# Fitting a minibinder to a winged helix-turn-helix regulator

How can a small protein cover a surface that is both oily and charged? This largely helical site on a winged helix-turn-helix transcriptional regulator from Cryptosporangium mixes leucines, valines and a tryptophan with arginines and acidic residues. Burying hydrocarbon is generally favorable, while stripping water from a charge costs energy.

All structures and outcomes here are computed, with a prediction rather than an experiment deciding each comparison.

Target sequence: MSSEETAPTAVASLSGELAAHLHDVSRQLRAAAHAEVNLVPLPDSERDVLRFVAGHPGASVSAVGRELRMKSSNVSAAVRSLVARGLMIRAADPNDRRIARLTLTDQAHCDLERLQHSWDAHLDAALSRLEPGYRESLEGAVPALRALVQALRER

Starting binder, 69 residues: SEEEDELAAHNDIVLFAAMQRAKKLLKEIRENGPSDPDRNLKAIFYSFLAAEFSGDSSLFEEVLDALAQ

Predicted complex (target, then binder):
Amino acid sequence: MSSEETAPTAVASLSGELAAHLHDVSRQLRAAAHAEVNLVPLPDSERDVLRFVAGHPGASVSAVGRELRMKSSNVSAAVRSLVARGLMIRAADPNDRRIARLTLTDQAHCDLERLQHSWDAHLDAALSRLEPGYRESLEGAVPALRALVQALRER
Amino acid sequence: SEEEDELAAHNDIVLFAAMQRAKKLLKEIRENGPSDPDRNLKAIFYSFLAAEFSGDSSLFEEVLDALAQ
């Protein structure tokens, strides 16, 4: 029985309950992700390079190194690994064959889209089950949530 | 532990997907206004997921700022 009938020695705080529930939503989305993609762990350098290239399709190795403050040799090693994993394409620039241009593979894009679609579907289904006023209540709590986050980060 | 490190690396791709989706929704909110409740809530939840994975709430704060105005 999970009920308020169990009286703790201290009153449960609104902030503690809210944080627990937000964490539970995050946990559910994370579980949905594990069902959609068979992900292989990435070292930090490969993750950072993949993320940068996803946001900057066609980036050169030198641009990646400059922005991420990584040595060229480390960027090249990360790119080789990402290509071997099927996540990244390295192609010569059509105007200067000495420049390598980096993009994500079609499979990597497909995996990201499947994950995002699955999350949308999970949330849409859950939101459709809410009592009519709860959507309005969640949106109306936005200013309070903003103030709470600011308060938690200031100390 | 090795298992926690592998899960953290695995979660980085999930983090990227959450950030990318939240940024797209934030852009739509800024361009069209916060008139679509479902889009607003998705932006909140995806940016919160990204904040939880990364420990950086800046995108979440941007989303809340956009929805407050």

Each trial makes one or two swaps in the best design so far, initially the starting binder, and is ranked against it. Target residues are always marked as such; all others belong to the binder.

## Contacts along binder helices 1 to 3

Trial 1. F48, in helix 3, rests against target L22. How would F48Y change the interaction?

Result: It likely wouldn't change the predicted binding, and F48 stays. Tyrosine still meets target L22, suggesting that the shared ring does the work. Y46 loses a hydrogen bond to the backbone of target W119 at no evident cost.

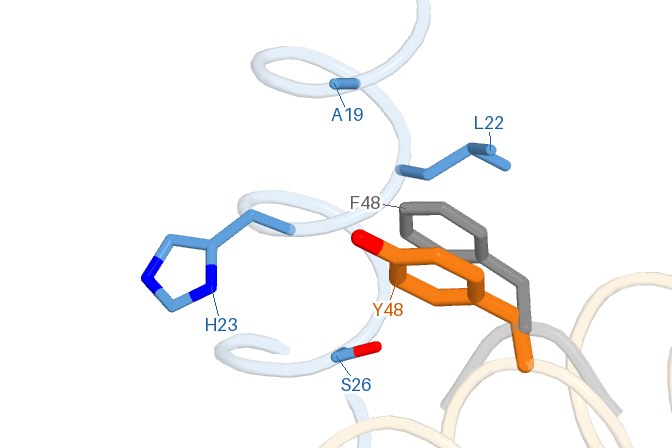
F48Y beside target L22, H23 and S26, with the old side chain gray, the new one orange and target residues blue. Throughout, dashed lines are the polar contacts of just the one model drawn; only those that persist from model to model count as bonds in the text.

Trial 2. I13 in helix 2 touches target L39, while K42 in helix 3 lies against target D120 and forms a salt bridge with target D124. Does I13W with K42N give the target a stronger partner?

Result: No, a far weaker one is predicted, and both are dropped. The binder has no reliable placement. Tryptophan's bulk or the missing positive charge could be responsible.

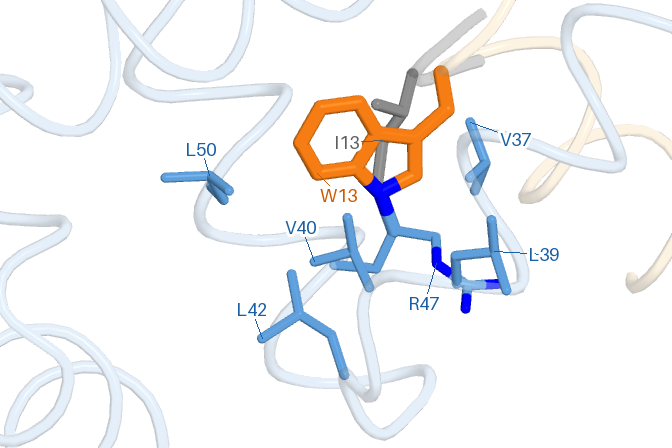
I13W near target L39, L42 and R47.

Trial 3. A9, in helix 1, contacts target P41. Does A9Q make the association less stable?

Result: No, computed stability is about the same, so A9 stays. Glutamine keeps the proline contact, L7 reaches target R30, and Y46 loses its hydrogen bond to target W119. There seems to be spare room beside this target loop.

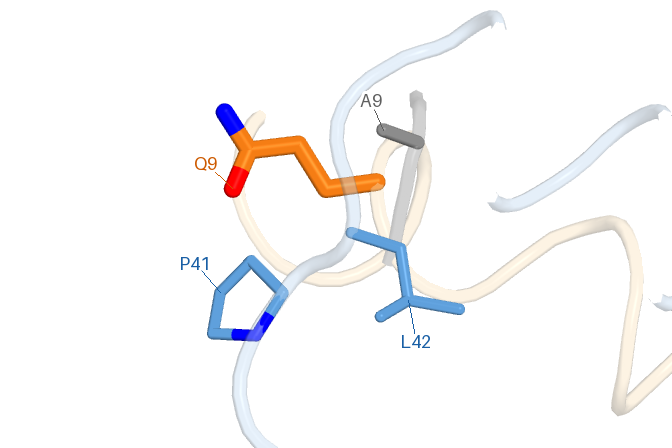
A9Q beside target P41 and L42.

Trial 4. In helix 2, D12 pairs with target R47, while A17 nestles against target L115 and W119 and hydrogen-bonds through its backbone to target Q116. Is D12E with A17E harmful or helpful?

Result: Very harmful, by prediction, and neither is kept. No dependable arrangement emerges. Forcing a larger, charged residue into alanine's hydrophobic niche is a plausible cause, though neither swap is tested alone.

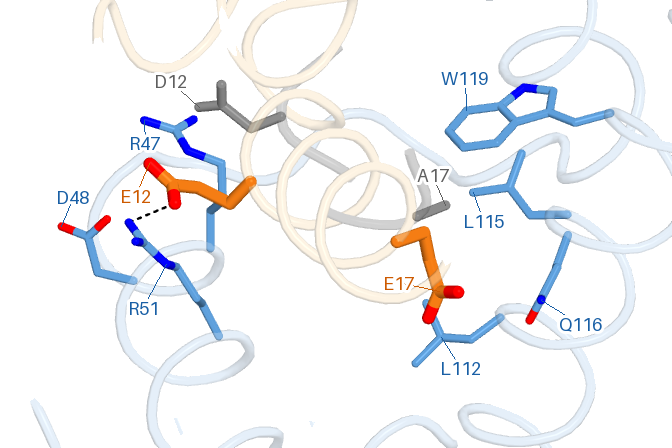
D12E and A17E with target R47, L115, Q116 and W119.

Trial 5. K42 holds its positive charge beside target D120 and D124. How would K42W change the interaction?

Result: It would greatly weaken predicted binding, so K42 stays. The complex is too uncertain to inspect, but a bulky, neutral ring cannot form the salt bridge and probably suits this acidic patch poorly. Charge loss could also explain trial 2.

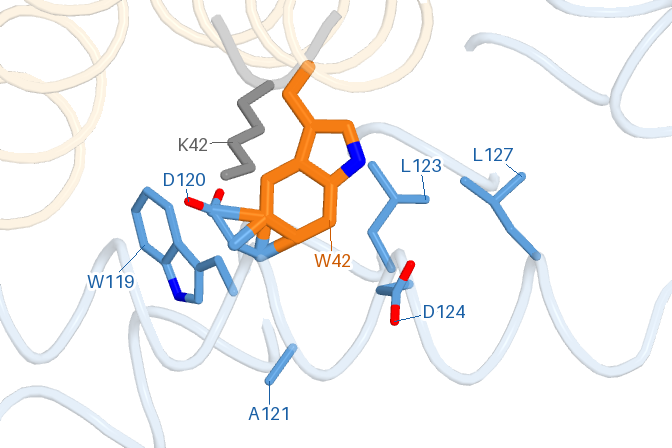
K42W near target D120, L123 and D124.

## Helix 2 beside target R51

Trial 6. F16 lies against target R51, A54 and L112. Does F16I give the target a stronger partner?

Result: Yes, a far stronger one is predicted, and this becomes the best design so far. Isoleucine keeps those neighbors and adds target L50, while L15 now reaches target R51. The smaller, branched side chain may let the helix settle more snugly.

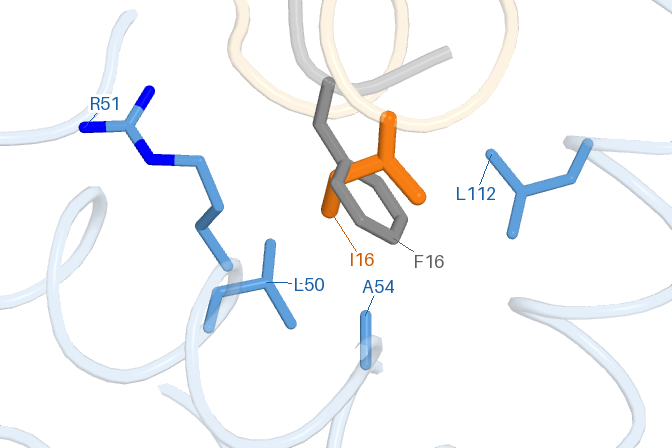
F16I among target L50, R51, A54 and L112.

Trial 7. D12 touches target L42 and pairs with target R47; I16 sits among target L50, R51, A54 and L112. Does D12A with I16K make the association less stable?

Result: Yes, the modelled association becomes much less stable, and the pair is discarded. A12 meets target L50 and R51, but K16 retains only target L112. Lysine probably fits badly in a hydrophobic patch beside an arginine, although the two effects are not separated.

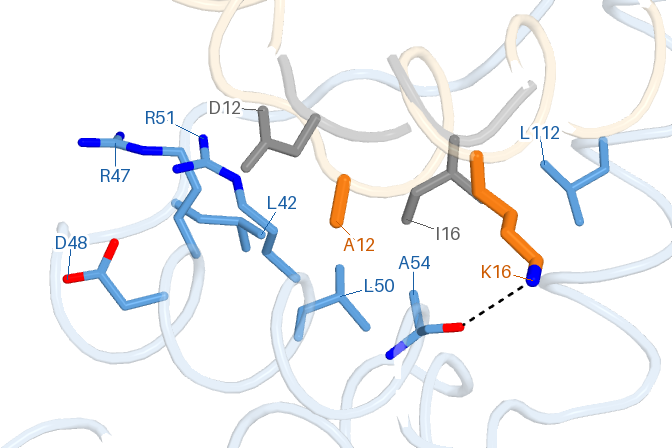
D12A and I16K with target R47, L50, R51 and L112.

## Helix 3 and its surroundings

Trial 8. In helix 3, N40 has no consistent partner, whereas E52 hydrogen-bonds to target H23 and S26 and forms a salt bridge with target R30. Is N40R with E52Y harmful or helpful?

Result: Very harmful, according to the prediction, so neither carries forward. R40 pairs with target E139, which L41 also reaches, but Y52 only grazes target H23. Y46 and L49 both lose target L29. The new salt bridge apparently cannot repay the lost polar network and packing.

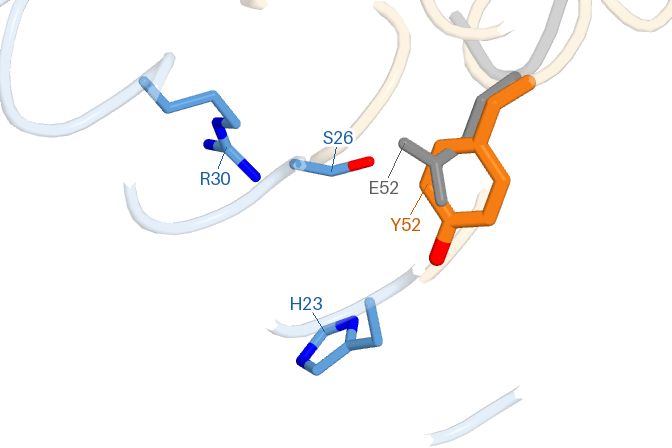
E52Y facing target H23, S26 and R30.

Trial 9. P34, in a loop, makes no lasting target contact, and F48 touches target L22. How would P34D with F48E change the interaction?

Result: It would sharply weaken computed binding, and both are rejected. D34 remains unengaged, while E48 leaves target L22 and merely brushes target S26. Replacing a hydrophobic ring with a charge is the likelier cause, though losing proline could also alter the loop.

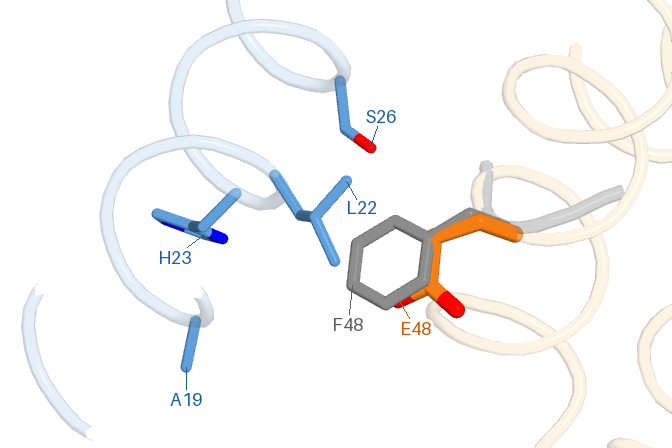
F48E near target L22, H23 and S26.

Trial 10. E4 in helix 1 has no regular partner, and L64 in helix 4 leans on target L145 and R146. Does E4Y with L64D give the target a stronger partner?

Result: No, a weaker one is expected, and neither is kept. Y4 finds no partner either. D64 touches target V142 and forms a salt bridge with target R146, but gives up target L145. L67 loses target V142, while L41 gains target E139. Hydrophobic packing here seems worth more than another charge pair.

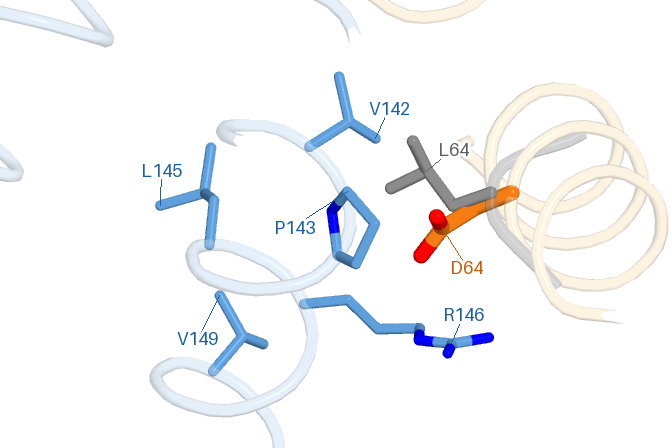
L64D beside target V142, L145 and R146.

Trial 11. F45 in helix 3 fits against target L22, V25 and L123, and F48 shares target L22. Does F45Y with F48Y make the association less stable?

Result: Yes, predicted stability falls steeply, so both phenylalanines stay. There is no trustworthy pose to examine. Since F48Y alone is tolerated in the starting binder, suspicion falls on F45Y, which may bury a hydroxyl among oily side chains.

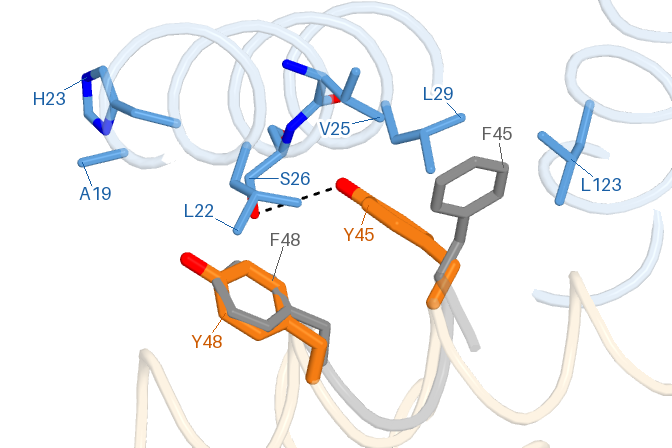
F45Y and F48Y with target L22, V25 and L123.

Trial 12. L41 in helix 3 contacts target L127 and L138, while F48 meets target L22. Is L41H with F48W harmful or helpful?

Result: Very harmful to predicted binding, and both are set aside. The binder's position becomes uncertain. Histidine may be too polar for the leucine patch, tryptophan may be too large, or both.

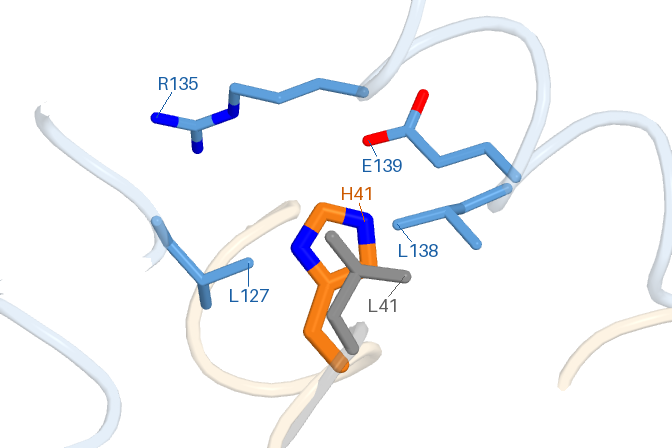
L41H among target L127, R135 and L138.

## Helix 4 and the wider interface

Trial 13. M19 in helix 2 has no persistent contact, and A68 in helix 4 touches target R146. How would M19E with A68L change the interaction?

Result: It would strengthen predicted binding, and both join the best design so far. E19 forms a salt bridge with target R51, and L68 extends to target V142 and P143. N11 gains a backbone hydrogen bond with target L42 and I13 meets target L115, while D12 slips off target R47. Charge pairing, broader packing or both could explain the gain.

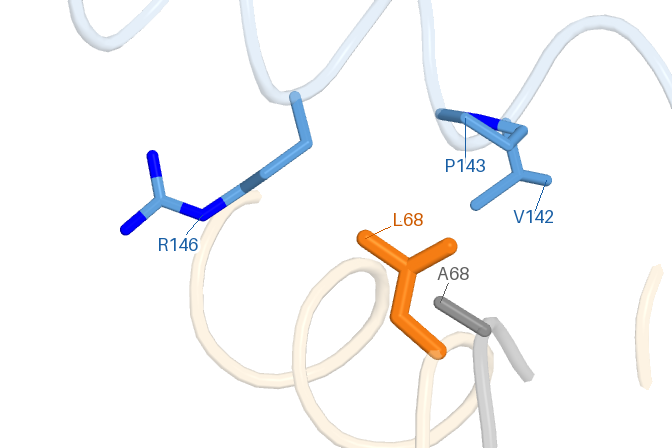
A68L beside target V142, P143 and R146.

Trial 14. A8 in helix 1 has no steady partner, and F60 in helix 4 just brushes target V149. Does A8S with F60L give the target a stronger partner?

Result: No, an equivalent one is predicted, so neither is adopted. Neither new residue engages the target consistently, which may explain the tolerance despite shifting contacts around helix 2.

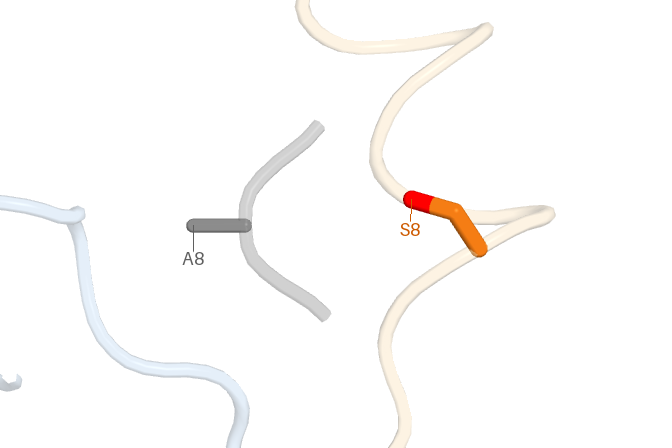
A8S with the old binder laid onto the new pose and no target residue close enough to draw.

Trial 15. In helix 4, D65 pairs with target R146, and L68 covers target V142, P143 and R146. Does D65E with L68A make the association less stable?

Result: No, modelled stability is about the same, and D65 and L68 remain. E65 pairs with target R153 instead, and A68 keeps only target R146. Leucine may therefore contribute little, unless E65 compensates for its loss.

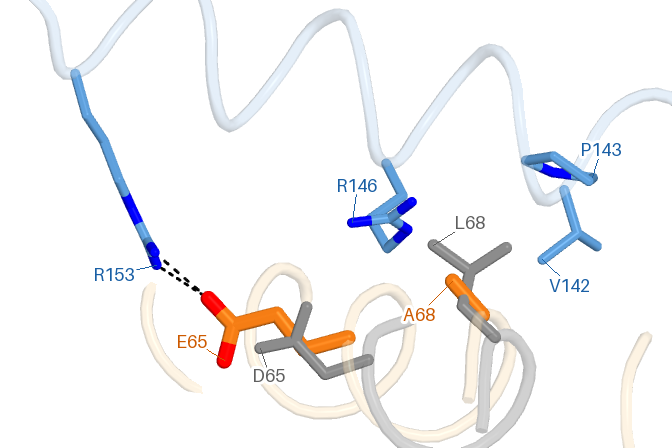
D65E and L68A with target V142, P143, R146 and R153.

Trial 16. F48 now lies against target L22 and H23. Is F48A harmful or helpful?

Result: Harmful, by prediction, so F48 stays. Alanine makes no lasting contact, and N40, K42 and E52 also lose interactions. Together with the tolerated F48Y, this suggests that the position needs a ring's reach.

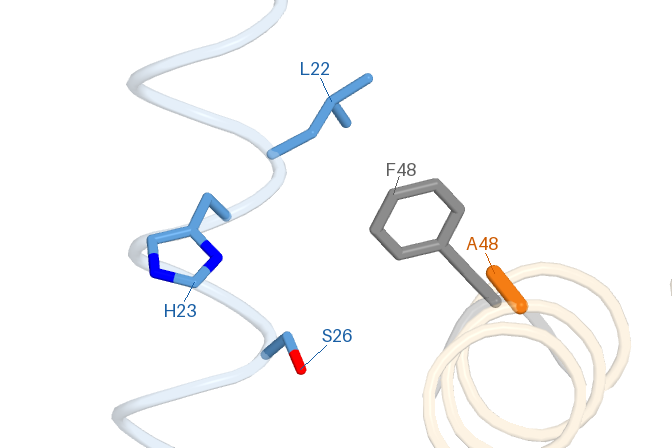
F48A facing target L22, H23 and S26.

Trial 17. D12 now touches target L39, and F53 in helix 3 rests on target R30. How would D12A with F53M change the interaction?

Result: It would strengthen computed binding, and both enter the best design so far. A12 lies against target R47, which M53 only skims, and I16 regains target A54. N11, I13 and K42 lose interactions, so the contacts offer no clear explanation. Still, A12's presence here points toward I16K as the problem in trial 7.

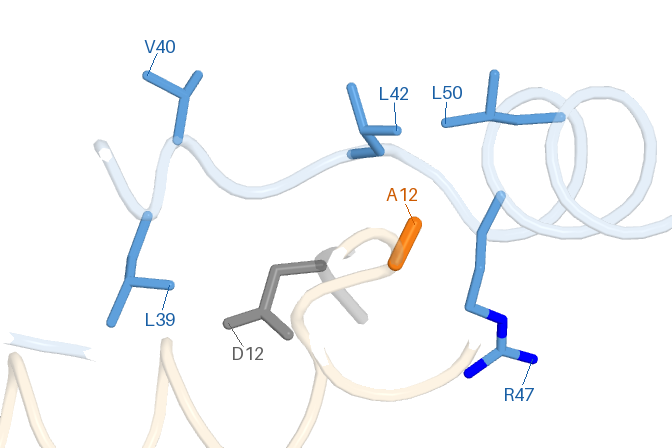
D12A near target L39, L42 and R47.

Trial 18. I13 now contacts target L112, and D65 forms a salt bridge with target R146. Does I13M with D65S give the target a stronger partner?

Result: No, a comparable one is expected, and neither is retained. M13 adds target A108 and K42 regains target D120, while S65 scarcely reaches target R146. That salt bridge may be dispensable, or the added packing may offset its loss.

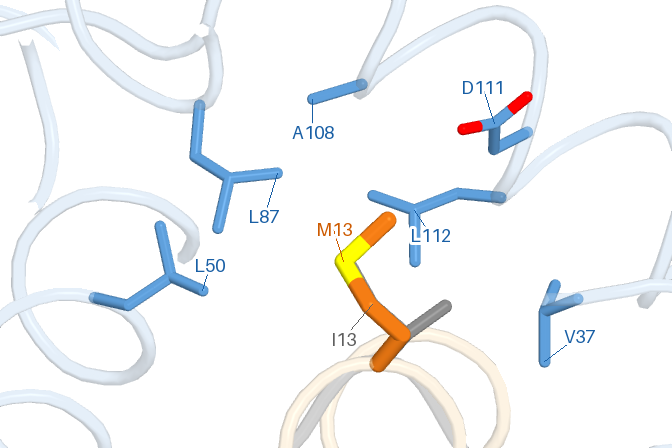
I13M near target A108, D111 and L112.

## What this target wants from a binder

The overall best design comes from trial 17 and carries D12A, F16I, M19E, F53M and A68L. It ranks far above the start, with a confidently predicted interface.

Final sequence: SEEEDELAAHNAIVLIAAEQRAKKLLKEIRENGPSDPDRNLKAIFYSFLAAEMSGDSSLFEEVLDALLQ

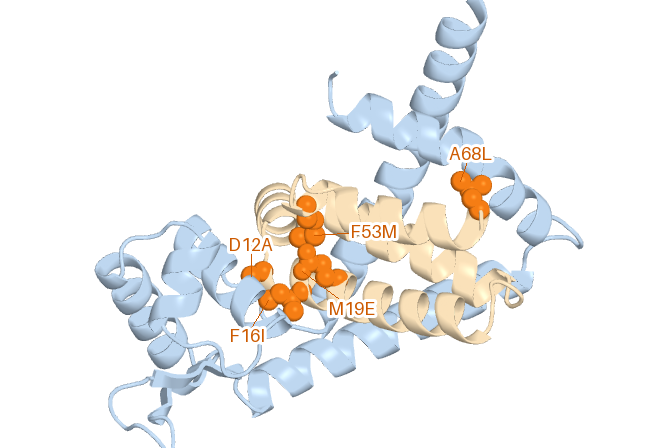
The final complex, with the target pale blue, the binder pale orange and side chains that differ from the start as orange spheres.

The predictions favor a hydrophobic face on helix 3: leucine at 41, phenylalanine at 45 and a phenylalanine-sized ring at 48. The untested Y46 and L49 extend this face to target L29 and W119. Around it, they favor matched polar groups, with K42 beside target D124 and E52 facing target H23, S26 and R30. The evidence for positions 41, 45 and 52 comes only from paired swaps.

On helix 2, the clearest preference is for compact, hydrophobic isoleucine at 16. Paired swaps also support alanine at 12 and 17 and glutamate at 19, near target R51. On helix 4, leucine appears preferable at 64, while positions 60, 65 and 68 seem more forgiving.

The predictions argue against putting charges at packing positions 16, 17, 48 and 64, adding polarity at 41 or 45, and replacing K42 or E52 with aromatic rings. A new salt bridge appears a poor trade when it costs established packing.